User: The target is the HTH-type transcriptional regulator ybiH from Enterobacteriaceae.

Target sequence: MIMLLTQEHTVNLSKFISREQLSPTAAYQLVHEQVIDPLHTYLTRLIAAYTGCDANDTRMILHTHALLGEVLAFRLGKETILLRTGWPQFDEEKAELIYQTVTCHIDLILHGLTQRSLD

Starting binder: MSERNREIRRLYVELIARVMGLDEEEAEEYVDELEELFSRVPDPLPLFLKVLFYYLLYLLVSDEDVSREEARELARRRARREVDEEEAEEEED

Folding the sequences together gives this model.
């Protein structure tokens, strides 16, 4: 299990994570403990520190989860995007548009959270 | 340069190590390079966050098999392009 998350190639990792989110098994508990929880926890702490918010606030956990969910949405919803856009695939140009969309949201979310009190 | 900034850097180094599959020394070196690059912009913290997301997107969304090492390099190159774009905008203003 841990080898899937430390390997240089990630195709099988993407399929595993997608499947496990919908029907978790004991294998998912190990992946969560070794990779997902540290990523989610450290990212929440980083965003909270940047925005001046409390990293233990459930709302910060949810904001972090939603932001990470954008990556997963493009992985899981690939066919929907292809049909909606008419794209035959995610070539380099299309992938760049996706990257710009996600990073635009990062800018907007960080700005908005910094401007607000999140007690 | 406050305790907050030291805590932020410490968290980021740990995150880079865990997510990108680097040992502590390698993660420190990656972060040092980013810090030097991002010293060229007035508000670098969003760029540190964006590097993580570039890495994840290259790794997980690409149609091609991208290794973790390739994703790390692509994320750094993408961040460099963004810094260059920000500097160009500042010169026009």
């Amino acid at each position: 299990m841990i080898m899937l998350l430390t390997q240089e190639h990630t195709v099988n990792l993407s399929k595993f994570i997608s499947r496990e989110q919908l029907s978790p098994t004991a294998a998912y508990q190990l992946v969560h403990e070794q990779v997902i929880d540290p990523l989610h926890t450290y990212l929440t702490r980083l965003i909270a520190a940047y925005t001046g918010c409390d990293a233990n606030d459930t709302r910060m956990i949810l904001h972090t989860h939603a932001l990470l969910g954008e990556v997963l949405a493009f992985r899981l919803g690939k066919e929907t995007i292809l049909l909606r856009t008419g794209w035959p695939q995610f070539d380099e140009e299309k992938a760049e548009l996706i990257y710009q969309t996600v990073t635009c949201h990062i800018d907007l979310i960080l700005h908005g959270l910094t401007q607000r009190s999140l007690d | 340069m406050s305790e907050r900034n030291r805590e932020i850097r410490r968290l980021y180094v740990e995150l880079i190590a865990r997510v990108m599959g680097l040992d502590e020394e390698e993660a420190e070196e990656y972060v040092d390079e980013l810090e030097e690059l991002f010293s060229r912009v007035p508000d670098p913290l969003p760029l540190f966050l964006k590097v993580l997301f570039y890495y994840l997107l290259y790794l997980l969304v690409s149609d091609e098999d991208v290794s973790r090492e390739e994703a790390r390099e692509l994320a750094r190159r993408r961040a460099r392009r963004e810094v260059d774009e920000e500097e160009a905008e500042e010169e026009e203003d």

All structures and binding effects here come from computational prediction, not laboratory tests.

Binder L60 touches target V71. Before I order L60F, is it predicted to hurt binding?

Reply: No, it is predicted to help, and this mutant becomes the working design. F60 reaches target S14, I17, V71, L72 and R75. In this setting, the larger ring probably covers the partly hydrophobic patch more fully.

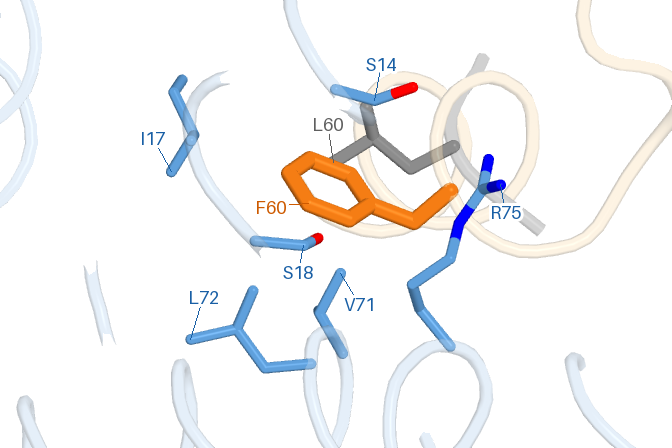
L60F near target S14, I17, V71, L72 and R75, with the old side chain gray, the new one orange and target residues blue. The close-ups each come from a single predicted structure, whose polar contacts are dashed; the description keeps to bonds found in a majority of the models.

User: Binder V61 meets target F90, A95 and I98. Is V61W likely to make the binder stickier?

Reply: No, binding is likely unchanged, so V61 stays. W61 adds target F74 and K78, including a hydrogen bond from its own backbone to K78. These extra contacts bring no clear gain.

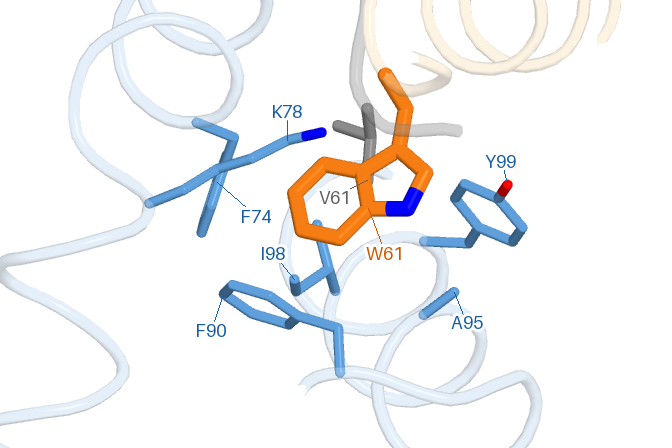
V61W near target F74, K78, F90, A95 and I98.

User: Binder F60 touches target S14, I17, V71, L72 and R75. Does F60Y sacrifice strength?

Reply: No, predicted strength is preserved, and we keep F60. Y60 retains only target V71 and R75, suggesting that the other contacts are dispensable.

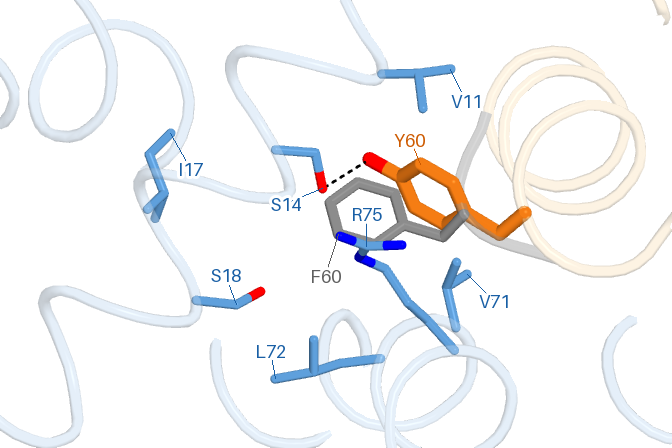
F60Y near target S14, I17, V71, L72 and R75.

User: Binder R18 touches target P38 and Y42, D43 hydrogen-bonds to target Y50, and P46 meets target Y50 and L110. Evaluate R18I, D43W and P46M together.

Reply: Predicted affinity decreases, so the mutant is dropped. I18 keeps both partners and M46 adds target D107, but W43 only grazes Y50. The lost hydrogen bond may matter, though no replacement is isolated.

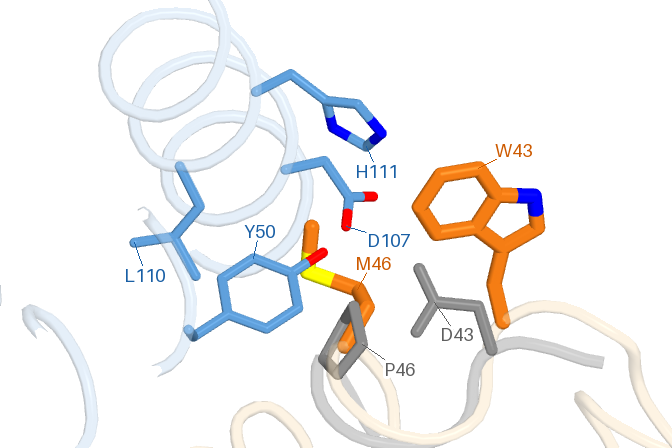
P46M and D43W near target Y50, D107 and L110.

User: Binder F53 sits among target L43, L67, L68, V71, V102 and I106, and F60 spans target S14 to R75. Would F53Y with F60Y hurt binding?

Reply: Yes, predicted binding suffers, and both phenylalanines stay. Y53 hydrogen-bonds to the backbone of target L67 and L68 but loses L43 and V102, while Y60 shifts toward target T10 and V11. Since F60Y alone is neutral, F53Y is the likelier cause: burying a hydroxyl in a hydrophobic pocket is costly.

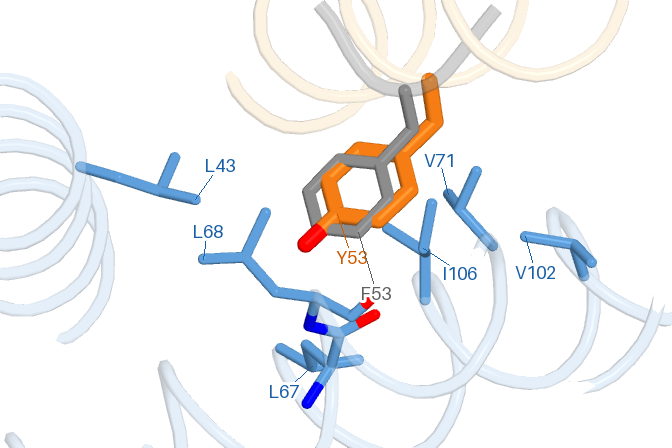
F53Y near target L43, L67, L68, V71, V102 and I106.

User: Binder R18 touches target P38 and Y42, L49 touches target L110, and K50 meets target T103 and salt-bridges to D107. Are R18Y, L49K and K50D likely to make it stickier?

Reply: No, likely far less sticky, so none is kept. The binder shifts position. Y18 adds target L39 and a hydrogen bond to the Q34 backbone. K49 pairs with target D107 but lies against hydrophobic I106 and L110, while D50 puts a negative charge near D107. Either charge change could be damaging.

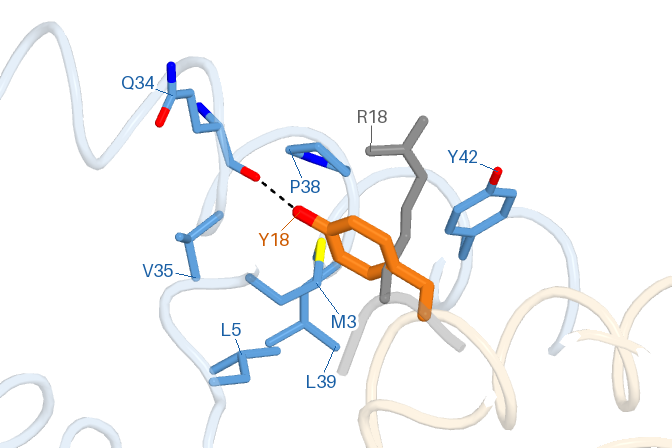
R18Y near target Q34, P38, L39 and Y42.

User: Binder L49 touches target L110, and R81 salt-bridges to target E96. Do L49K and R81Y sacrifice strength?

Reply: Yes, predicted strength falls sharply, and the mutant is discarded. The complex is too uncertain to read contacts from. Both mutants containing L49K fare very poorly, hinting that charge is unwelcome there, though each carries other replacements.

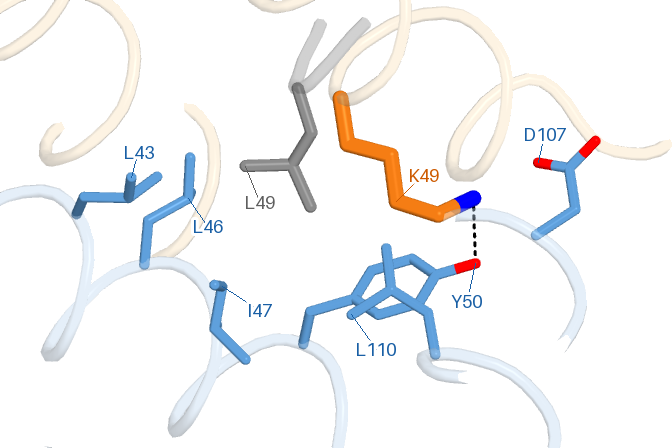
L49K near target L43, L46, I47, Y50 and L110.

User: Binder R18 touches target P38 and Y42, while S62 has no consistent partner. How do R18H and S62F affect affinity?

Reply: Predicted affinity increases, making this the working design. H18 touches target V35, P38 and L39 and hydrogen-bonds to the V35 backbone. F62 reaches target A95, I98 and Y99. Covering that largely hydrophobic patch plausibly helps, but the two replacements cannot be credited separately.

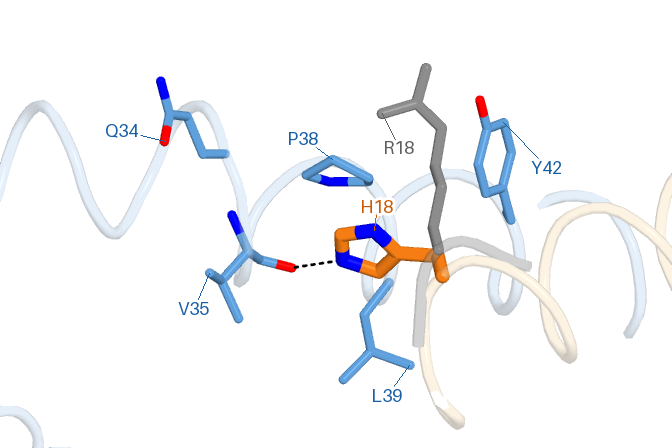
R18H near target V35, P38, L39 and Y42.

User: Binder Y12 touches target L46, K50 meets target T103 and D107, and E64 salt-bridges to target R75. Before I order Y12I, K50R and E64P, do they hurt binding?

Reply: No, they are predicted to help, and all three join the working design. I12 and R50 keep the same partners, including the D107 salt bridge, while P64 trades R75 for contact with target K15. Proline may stiffen the binder's loop, but the contacts offer no clear explanation.

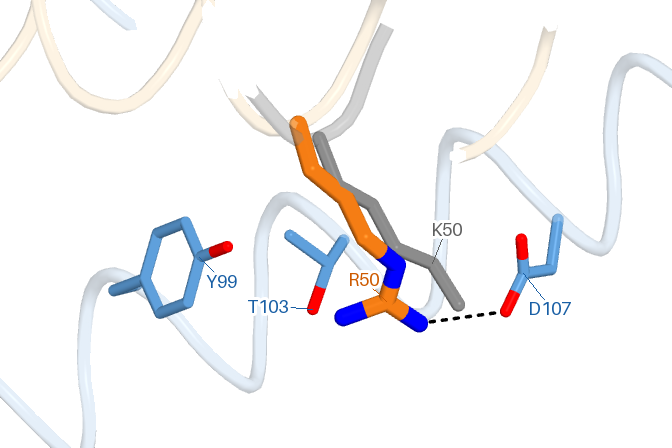
K50R near target Y99, T103 and D107.

User: Binder F53 fills the pocket around target L67 and V71, and the L59 backbone hydrogen-bonds to target S14. Are F53H and L59F likely to make it stickier?

Reply: No, likely less sticky, so neither is adopted. F59 keeps the hydrogen bond and adds target L13, but H53 loses target L43, L68 and V71. As with tyrosine, a more polar ring probably suits this pocket poorly.

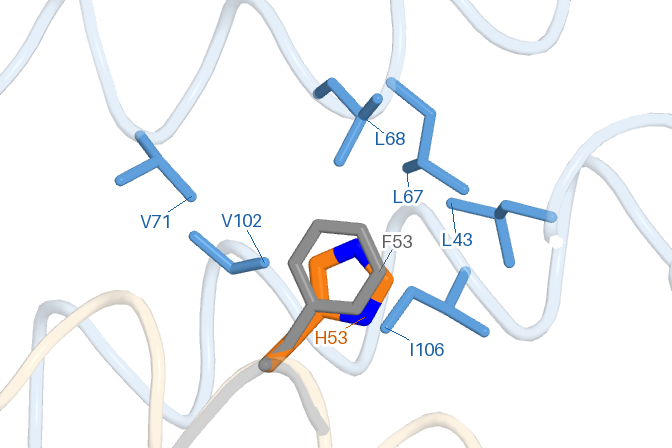
F53H near target L43, L67, L68, V71, V102 and I106.

User: Binder L15 touches target L39, Y42 and L43, L56 touches target V71, and E82 hydrogen-bonds to target Y99. Do L15Q, L56I and E82R sacrifice strength?

Reply: Yes, the predicted loss is large, and the working design stands. Q15 retains only target Y42, I56 adds target L39, and R82 has no lasting contact. Weaker hydrophobic packing and the missing hydrogen bond could both contribute.

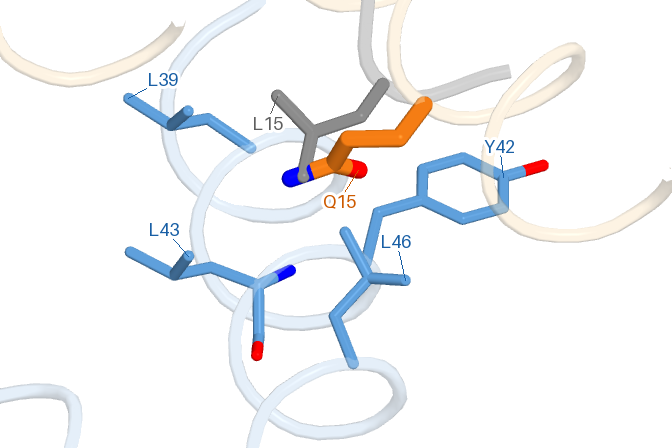
L15Q near target L39, Y42, L43 and L46.

User: Binder R4 hydrogen-bonds to the backbone of target A49. Evaluate R4Y.

Reply: There is no discernible effect on predicted affinity, so R4 remains. Y4 makes no consistent target contact, suggesting that this hydrogen bond contributes little.

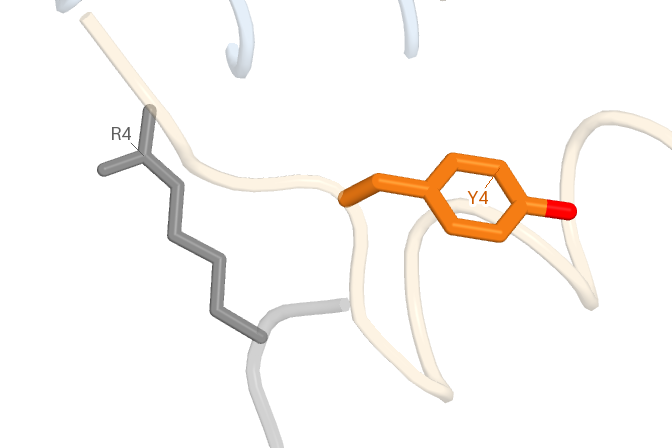
R4Y, with the old binder laid onto the new pose and no target residue close enough to draw.

User: Binder F60 now touches target S14, I17, V71 and L72. Would going back with F60L hurt binding?

Reply: No, it is predicted to be essentially neutral, and F60 stays. L60 touches only target V71. The contacts don't explain why the earlier advantage disappears; it may depend on the surrounding binder residues, which have since changed.

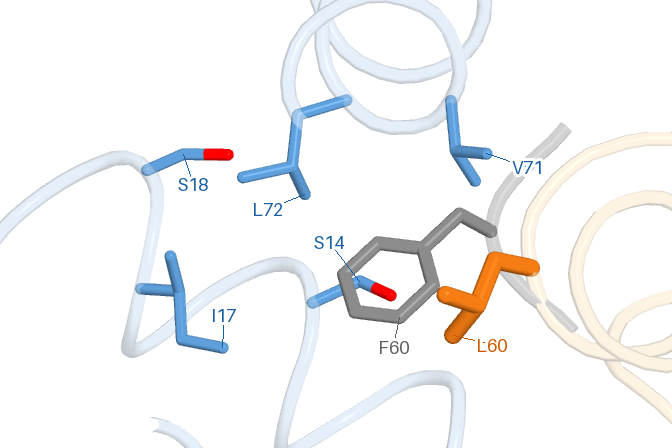
F60L near target S14, I17, V71 and L72.

User: Binder R68 brushes target L5, T6 and L13. Is R68H likely to make it stickier?

Reply: No, binding is likely unchanged, so we keep R68. The H68 backbone hydrogen-bonds to target E8, apparently exchanging one marginal interaction for another.

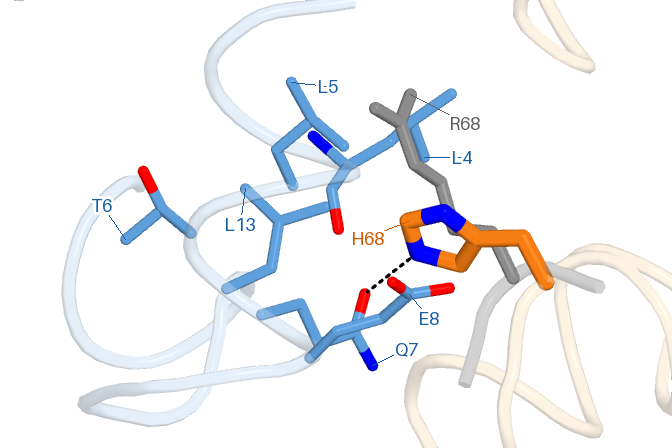
R68H near target L5, T6, E8 and L13.

User: Binder E14 touches target Y42, Y54 touches target Y99, and the L59 backbone bonds to target S14. Do E14W, Y54M and L59Y sacrifice strength?

Reply: Yes, predicted strength drops, and the mutant is set aside. W14 adds target P38 and L39, M54 keeps Y99, and Y59 loses the S14 bond, just skimming target Q7. Binder H18 and V19 lose contacts with target P38, Y42 and L39, so W14 may merely displace its neighbors.

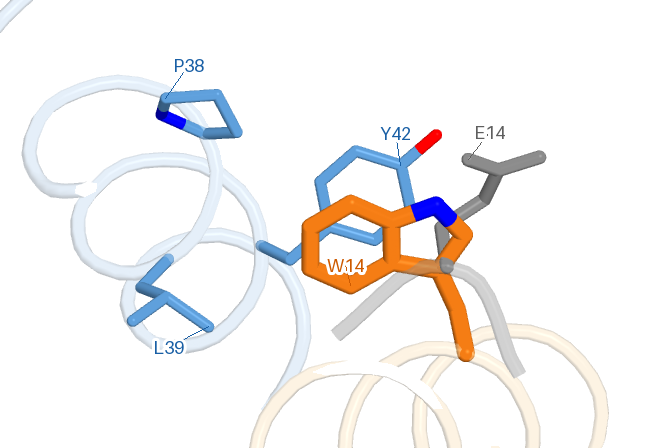
E14W near target P38, L39 and Y42.

User: Binder L45 touches target L46 and Y50, while Y54 and E82 meet target Y99, E82 through a hydrogen bond. Evaluate L45P, Y54H and E82I.

Reply: Predicted affinity decreases, so none is kept. H54 still touches target Y99, but I82 hardly reaches it, P45 has no stable contact, and binder D43 loses its bond to target Y50. Proline may distort the start of its helix, though the losses at Y99 could also matter.

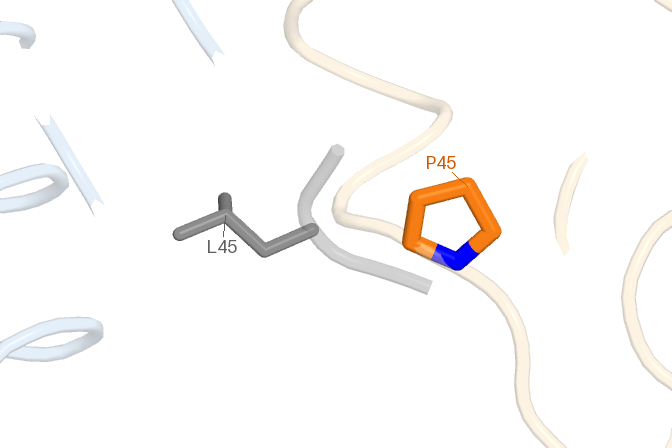
L45P, with the old binder laid onto the new pose and no target residue close enough to draw.

User: Which design is best overall?

Reply: The one carrying Y12I, R18H, K50R, L60F, S62F and E64P. It is predicted to bind far better than the start, with a confidently modelled interface.

Its sequence: MSERNREIRRLIVELIAHVMGLDEEEAEEYVDELEELFSRVPDPLPLFLRVLFYYLLYLFVFDPDVSREEARELARRRARREVDEEEAEEEED

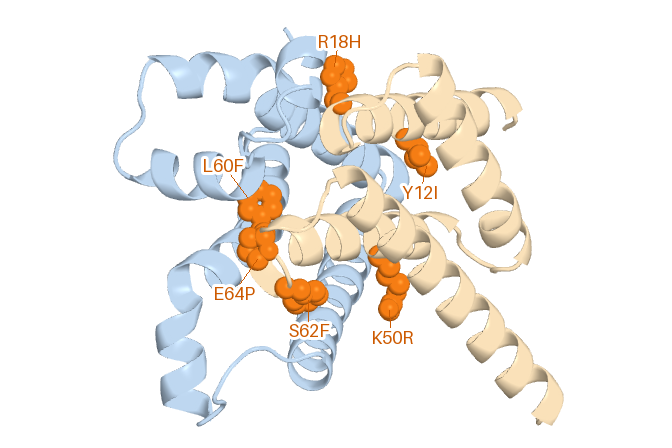
The final complex, with the target pale blue, the binder pale orange and changed side chains as orange spheres.

User: What does this target want from a binder?

Reply: The predictions favor a hydrophobic core: binder F53 in the pocket lined by target L43, L67, L68, V71, V102 and I106, L15 against target L39, Y42 and L43, and L49 against target I106 and L110. Around it, they favor a positive residue at binder position 50 facing target D107, and hydrogen-bond partners such as binder D43 and E82 for target Y50 and Y99. Binder H18 and F62 are favored as a pair, while position 60 accepts leucine or an aromatic ring.

They argue against polar or charged side chains at binder positions 15, 49 and 53, an acid at 50 and proline at 45, although these warnings all come from combined replacements. Extra contacts alone, as with V61W, need not improve predicted binding.